Antibody replacements against an NPAAA-clade glutathione S-transferase

The target was a glutathione S-transferase from the NPAAA clade, possibly a single domain of it. Its site was mostly helical, with hydrophobic and aromatic side chains bordered by loops and polar residues. The structures and binding effects described here all came from computation, and none was measured.

Target: MEFFLYDGERQERAIKESLETLRVIENQSGLSEKMFISGNTIGLADIALGWVAHILPVMEEIVGVKFITIDAFPNLHSWMKNFLEIPAVKDNLPPHELLVEYYREKRKVFLAMAFHHHHHH

Starting antibody Fv: VH: EVQLVQSGAEVKKPGESLKISCQAFGYEYFDYLTEWIRQMPGQGLEWIGLILVFYGLSNYNENFKGQATLSADKSSSTAYLQWSSLKASDTAMYFCARTEFFFFFEDHFDYWGQGTMVTVSS VL: DVVMTQTPLSLPVTPGEPASISCTSGQSVKDVFLFSYVHWYLQKPGQSPKLLIYKVSNRASGVPDRFSGSGSGTDFTLKISRVEAEDVGVYFCSQTSLFSPTFGQGTKLEIK

The predicted pose of the binder on its target:
Amino acid sequence: MEFFLYDGERQERAIKESLETLRVIENQSGLSEKMFISGNTIGLADIALGWVAHILPVMEEIVGVKFITIDAFPNLHSWMKNFLEIPAVKDNLPPHELLVEYYREKRKVFLAMAFHHHHHH
Amino acid sequence: EVQLVQSGAEVKKPGESLKISCQAFGYEYFDYLTEWIRQMPGQGLEWIGLILVFYGLSNYNENFKGQATLSADKSSSTAYLQWSSLKASDTAMYFCARTEFFFFFEDHFDYWGQGTMVTVSS
Amino acid sequence: DVVMTQTPLSLPVTPGEPASISCTSGQSVKDVFLFSYVHWYLQKPGQSPKLLIYKVSNRASGVPDRFSGSGSGTDFTLKISRVEAEDVGVYFCSQTSLFSPTFGQGTKLEIK
């Protein structure tokens, strides 16, 4: 989230931390052998990380960065596809264009507030 | 300001059902998980489960599967905990709380509702 | 599930003195789950719990710097450098993981 809500050095640190976490999931979650982190059906881990499947690509588009590529994160990329194909997820996801508009406005407001606080202190 | 407002205290008899509410204010409801925790009198905290309204997904503590049911109404930003066939041992303070959905593994309860006291007695 | 054990369960402290609360997990939170974290909550009398420390050592918004958290593996500590009257209440540690969250039994901090 911080990579999305900040810029400059704070954003760069957040990108590095996000990549480190994603690498742990890629290598240590067992996804090379499982459809989901929790096994053959979704569990708490998959729900907690569900935003990676859809919201993270929206944030990447807005900021102009790319974390998840099939070359660097093949297991996560496969998991993202499996998660998005869950009927409850597929039927309830908002349209991509609405998500991009929503998160673009959210980022704009947050950056304006951060600039204001910086200049007052 | 971020606030979760729960429905009022309830007095129940064994075998009755429960439905309590948790209404969210001051944040975008679909950016967060709503989670439920109970505290029996003079005891610690026990996690019941969570609901992710955005995807229509819920998950439960194995001890409460078949008894607790979580639901939500997106339009009113309100989550519900239903409990079937109450027992005297279900007497507790019931809390809702939120957890940020998309900070990597920052799964902590940053804001809590005020609690709903549920008393189950003969 | 991961059992969290707090010591002491009762902690009387003289105002101005330091206090320390320990939380021990039955399994290493790093070894059991890829993504486990330890947090601390304060429940003041008659109130709901409030977040104090998240991810072992990060202070929540508005939490004074006299509160600090540390630890790794199975052993975690909350320290208060100088206890004030407003610090009374029950302190809970918790682990949150990709499995069910669990909480310590609580430590009642009180002024003696």
């Amino acid at each position: 989230m911080e990579f999305f809500l900040y810029d400059g050095e704070r954003q760069e640190r957040a990108i590095k931390e996000s990549l480190e976490t994603l690498r742990v999931i890629e290598n240590q979650s067992g996804l090379s052998e499982k459809m989901f982190i929790s096994g053959n059906t979704i569990g708490l881990a998959d729900i907690a990380l569900g935003w990676v499947a859809h919201i993270l690509p929206v944030m990447e588009e807005i900021v102009g960065v790319k974390f998840i590529t099939i070359d660097a994160f093949p297991n996560l990329h496969s998991w993202m596809k499996n998660f998005l194909e869950i009927p409850a997820v597929k039927d309830n996801l908002p349209p991509h264009e609405l998500l991009v508009e929503y998160y673009r406005e959210k980022r704009k407001v947050f950056l304006a507030m951060a600039f204001h606080h910086h200049h007052h202190h | 300001e971020v606030q979760l407002v729960q429905s009022g205290a309830e007095v129940k008899k064994p075998g009755e059902s429960l439905k309590i509410s948790c209404q969210a204010f001051g944040y975008e409801y679909f950016d967060y998980l709503t989670e439920w925790i109970r505290q029996m009198p003079g005891q610690g905290l026990e996690w019941i489960g969570l609901i992710l309204v955005f995807y229509g997904l819920s998950n439960y503590n194995e001890n409460f599967k078949g008894q607790a049911t979580l639901s939500a109404d997106k339009s009113s930003s309100t989550a519900y905990l239903q409990w079937s066939s109450l027992k005297a041992s279900d007497t507790a303070m019931y809390f809702c709380a939120r957890t940020e959905f998309f900070f990597f593994f920052e799964d902590h309860f940053d804001y809590w509702g005020q609690g709903t006291m549920v008393t189950v007695s003969s | 599930d991961v059992v969290m054990t707090q010591t002491p369960l009762s902690l009387p402290v003289t105002p101005g003195e330091p206090a320390s609360i320990s939380c021990t997990s039955g399994q290493s939170v790093k070894d059991v789950f890829l993504f486990s974290y330890v947090h601390w909550y304060l429940q003041k009398p008659g109130q709901s719990p409030k977040l104090l420390i998240y991810k072992v050592s990060n202070r929540a918004s508005g939490v004074p710097d006299r509160f600090s958290g540390s630890g790794s593996g199975t052993d975690f500590t909350l320290k208060i450098s100088r206890v004030e009257a407003e610090d009374v209440g029950v302190y809970f540690c918790s682990q949150t993981s990709l499995f069910s969250p669990t909480f310590g039994q609580g430590t009642k901090l009180e002024i003696k």

Numbering runs sequentially along each chain. Each mutant was built on, and compared with, the best design so far, called the reference.

The first mutant carried heavy-chain S58→G, at a CDR-H2 serine that only grazed target I47. The replacement was predicted to be deleterious and was dropped. No reliable binding mode emerged; glycine may have loosened the loop, since there was little direct contact to lose.

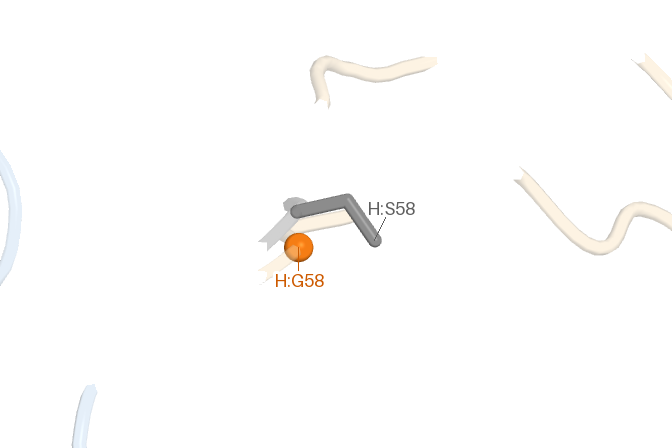
Heavy-chain S58→G, with no target residue near enough to draw; close-ups show old side chains in gray, new ones in orange and target residues in blue. Here and below, any dashes link polar atoms that lie close in one sampled model; some don't hold up in repeat predictions, and the text doesn't count them.

Light-chain F35→R altered a CDR-L1 ring that rested against target V24. The modelled interaction got weaker, so the reference stood. The mutant could not be placed with confidence, and a charged side chain probably suited this nonpolar patch poorly.

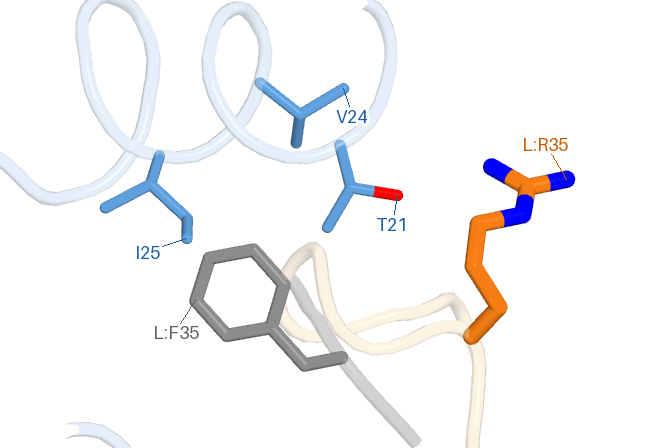
Light-chain F35→R, overlaid on the reference pose, with target T21, V24 and I25.

In CDR-L3, light-chain L98→H replaced a leucine that lay against target A45 and shared a backbone hydrogen bond with it. This mutant was expected to be a weaker binder and was set aside. Its placement was uncertain. Histidine could in principle keep the backbone bond, so its polar ring was the likelier problem.

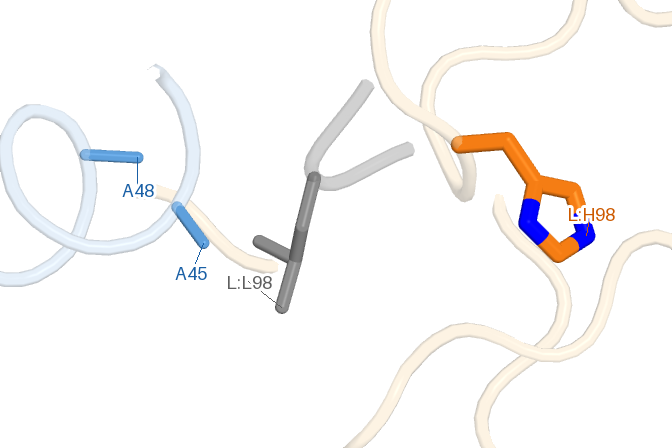
Light-chain L98→H, overlaid on the reference pose, with target A45 and A48.

Heavy-chain N59→R changed a CDR-H2 asparagine that touched target I47. It was predicted to destabilize the complex and was not kept. No dependable pose was found, perhaps because arginine was too long for the space.

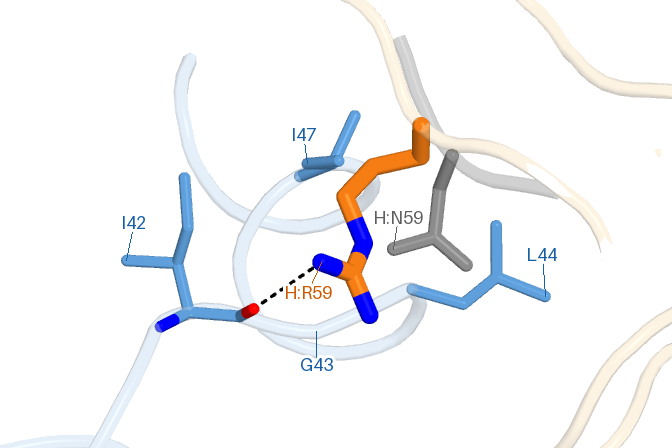
Heavy-chain N59→R with target I42, G43, L44 and I47.

One mutant combined heavy-chain D31→L and F102→Y with light-chain S97→A. The CDR-H1 aspartate had hydrogen-bonded to target Y102 and Y103 and formed a salt bridge with K106. The CDR-H3 phenylalanine had contacted target M1, W51, M59 and Y103, while the serine brushed L44. The set was predicted to be deleterious and was discarded. With no trustworthy pose, lost polar bonds and a hydroxyl in a greasy pocket were both plausible causes, but neither was isolated.

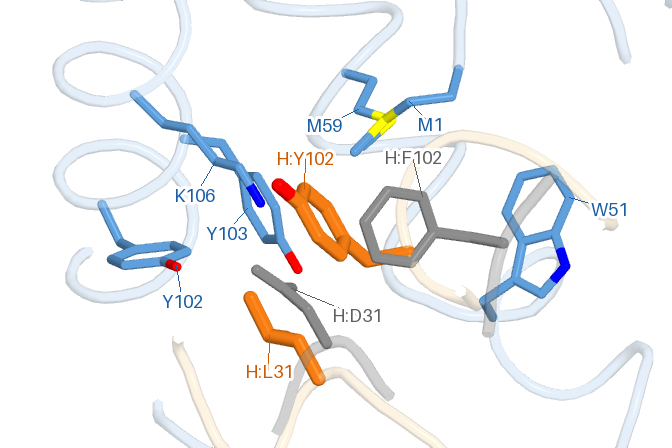
Heavy-chain F102→Y and D31→L, overlaid on the reference pose, with target M1, W51, M59, Y102, Y103 and K106.

Heavy-chain D107→F replaced a CDR-H3 aspartate that had no lasting contact with the target. The modelled interaction got stronger, and this mutant became the reference. The new ring reached target L44 and A48, probably covering hydrophobic surface that a carboxylate could not use.

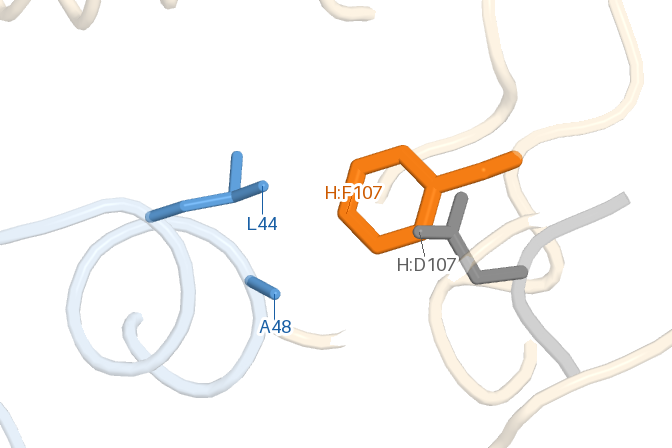
Heavy-chain D107→F with target L44 and A48.

Heavy-chain E28→P, Y55→F and T99→L came together. The glutamate had leaned on target Y102, and the threonine had no persistent partner. The CDR-H2 tyrosine had hydrogen-bonded to target H54 and also touched V89, N92 and L93. The combination was predicted to stabilize the complex, and all three were carried forward. Heavy-chain P28 made a backbone hydrogen bond to target Y102, F55 kept the tyrosine's neighbors and added target A88, and heavy-chain L99 stayed out of contact. Heavy-chain D31 lost its bonds to the target tyrosines. A stiffer CDR-H1 or better nonpolar packing may have helped, but no single replacement could be credited.

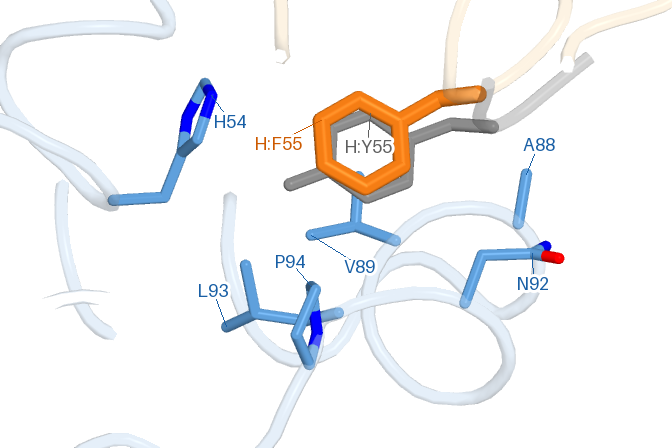
Heavy-chain Y55→F with target H54, A88, V89, N92, L93 and P94.

Heavy-chain F30→V shrank a CDR-H1 residue nestled among target I55, P94, L99, Y102 and Y103. A weaker binder was expected, and the phenylalanine stayed. Valine reached only target Y102, and the heavy-chain P28 hydrogen bond disappeared. The smaller side chain apparently left the pocket underfilled.

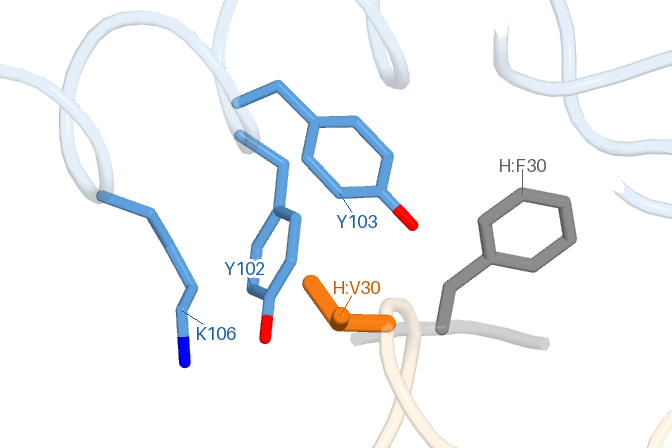
Heavy-chain F30→V, with the reference overlaid on the mutant pose, near target Y102, Y103 and K106.

Heavy-chain F30→E, in that same pocket, was joined by light-chain L34→I and F35→K, whose original side chains touched target I25 and V24, respectively. The set was predicted to destabilize the complex greatly and was rejected. No credible pose remained. Putting charges on two hydrophobic patches was a likely cause, though the individual effects could not be separated.

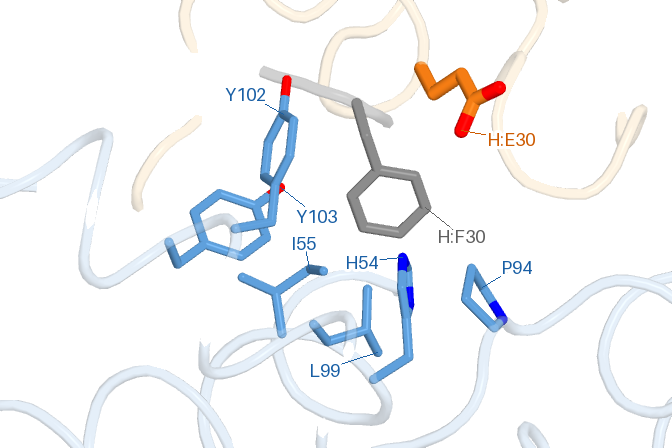
Heavy-chain F30→E, overlaid on the reference pose, with target H54, I55, P94, L99, Y102 and Y103.

Heavy-chain D31→P removed an aspartate that by then lay against target H54 and hydrogen-bonded to it. The replacement was predicted to be neutral, leaving the reference unchanged. The pose shifted, with proline touching target H54 and P94 and heavy-chain F102 reaching target F110. These gains may have offset the lost hydrogen bonds and packing.

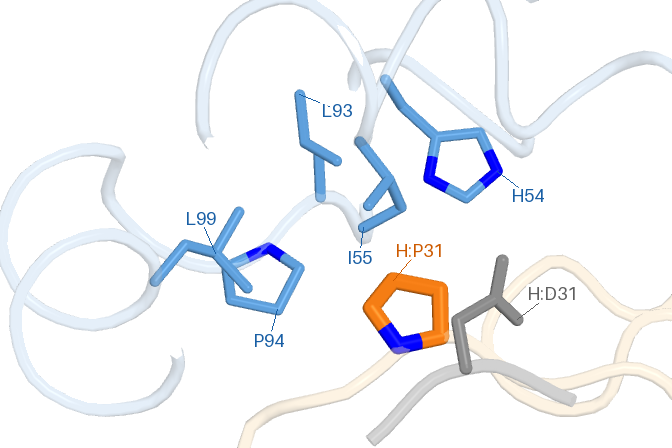
Heavy-chain D31→P with target H54, I55, L93, P94 and L99.

Heavy-chain F101→V trimmed a CDR-H3 ring that only skimmed target M1. The modelled interaction stayed about as strong, and the replacement was not adopted. Valine made no regular contact, suggesting that the ring had contributed little.

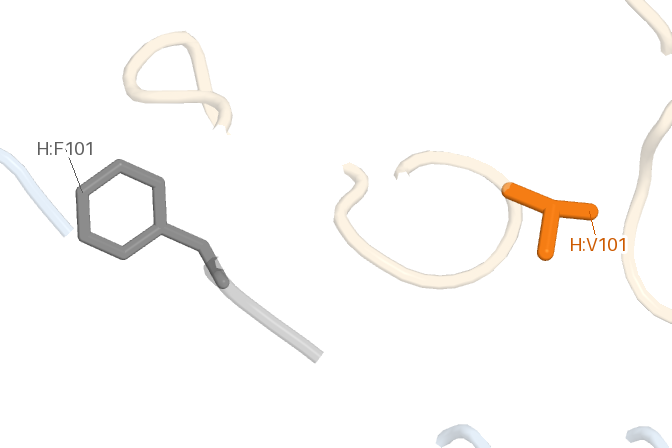
Heavy-chain F101→V, with the reference overlaid on the mutant pose and no target residue near enough to draw.

Heavy-chain N59→M revisited the asparagine, which now sat against target L44. This mutant was expected to be a much weaker binder and was dropped. Methionine touched target G43, L44 and I47, but heavy-chain W47 and L50 both lost L44. The longer side chain seemed to crowd out its neighbors.

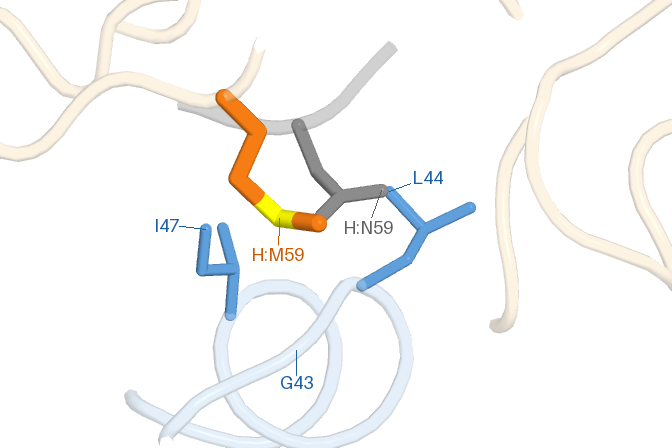
Heavy-chain N59→M with target G43, L44 and I47.

Heavy-chain D31→I again replaced the aspartate bonded to target H54. It was predicted to be strongly deleterious, so aspartate remained. Isoleucine touched target Y103 instead, while heavy-chain F30 lost target P94 and heavy-chain L57 lost A88. Proline had tolerated similar losses, so the contacts did not fully explain the difference; the branched shape may have fitted badly.

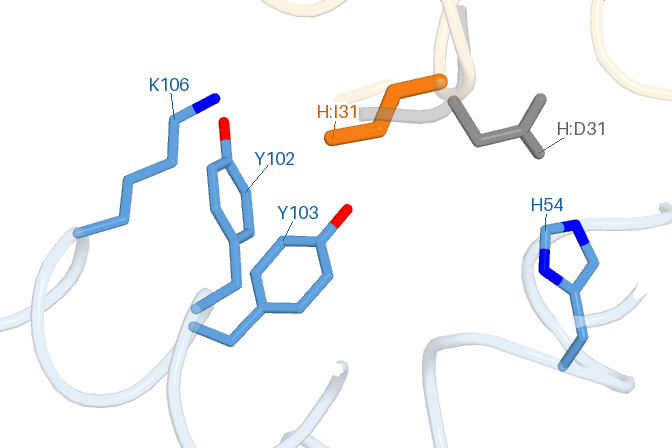
Heavy-chain D31→I with target H54, Y102, Y103 and K106.

Heavy-chain N59→A was another replacement of the asparagine beside target L44. It was predicted to be beneficial and gave the new reference. Alanine kept the L44 contact, while heavy-chain P28 traded its hydrogen bond to target Y102 for packing. Taken with arginine and methionine, this suggested a tight space suited to a small side chain.

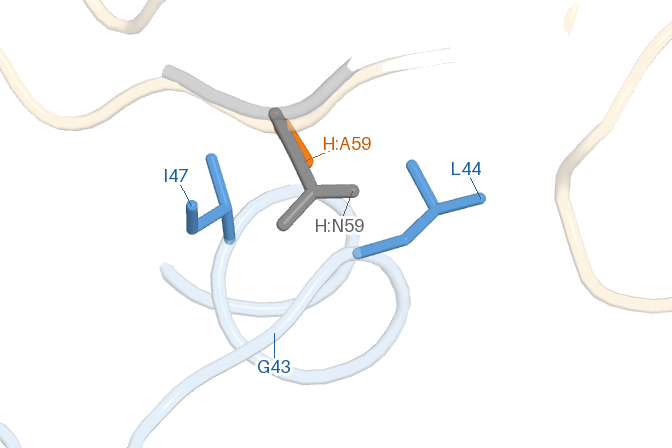
Heavy-chain N59→A with target G43, L44 and I47.

Heavy-chain F30→V was repeated on this reference, where the ring contacted target L99 and Y103. The modelled interaction got much weaker, and the replacement was discarded. Valine held no stable contact, and light-chain F99 lost target A48 and L49. The ring may therefore have steadied the whole pose.

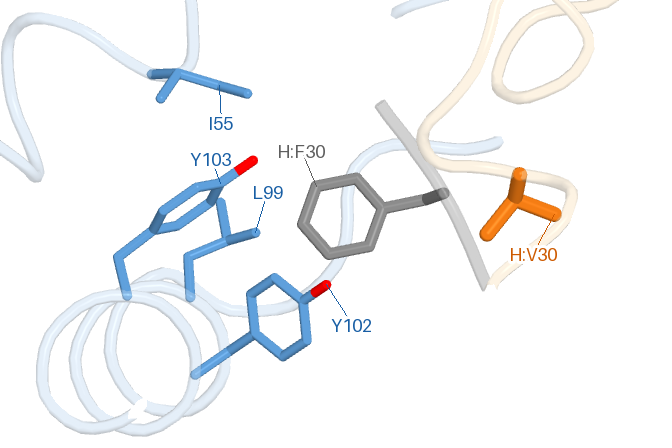
Heavy-chain F30→V with target I55, L99, Y102 and Y103.

The best design carried heavy-chain E28→P, Y55→F, N59→A, T99→L and D107→F, with the light chain unchanged. It was expected to be a far stronger binder than the start, and its interface was modelled with confidence.

Final design: VH: EVQLVQSGAEVKKPGESLKISCQAFGYPYFDYLTEWIRQMPGQGLEWIGLILVFFGLSAYNENFKGQATLSADKSSSTAYLQWSSLKASDTAMYFCARLEFFFFFEFHFDYWGQGTMVTVSS VL: DVVMTQTPLSLPVTPGEPASISCTSGQSVKDVFLFSYVHWYLQKPGQSPKLLIYKVSNRASGVPDRFSGSGSGTDFTLKISRVEAEDVGVYFCSQTSLFSPTFGQGTKLEIK

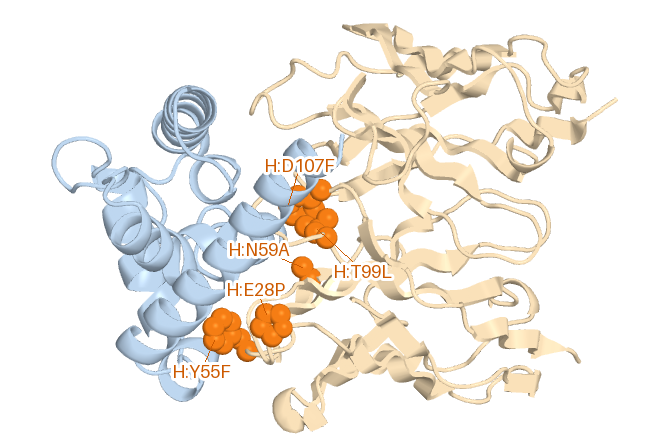
The final complex, with the target in pale blue, the antibody in pale orange and side chains differing from the start as orange spheres.

Overall, the predictions favored a largely hydrophobic, aromatic binding surface. They supported a large ring at heavy-chain 30 against target L99 and Y103, phenylalanine at heavy-chain 107 by target A48, and a small residue at heavy-chain 59, leaving heavy-chain W47 and L50 room on target L44. Nonpolar residues were preferred at light-chain 35, on the target's T21–I25 stretch, and at light-chain 98. Heavy-chain P28, F55 and L99 were supported only as a group. Heavy-chain F102, F103 and F105 around target W51, and light-chain F99 on target L44, A45, A48 and L49, also carried the modelled interface, though none was varied alone. Heavy-chain 101 tolerated valine, and heavy-chain 31 accepted aspartate or proline. The predictions argued against charges on the hydrophobic patches and, in the heavy chain, against valine at 30, isoleucine at 31, glycine at 58 and long side chains at 59.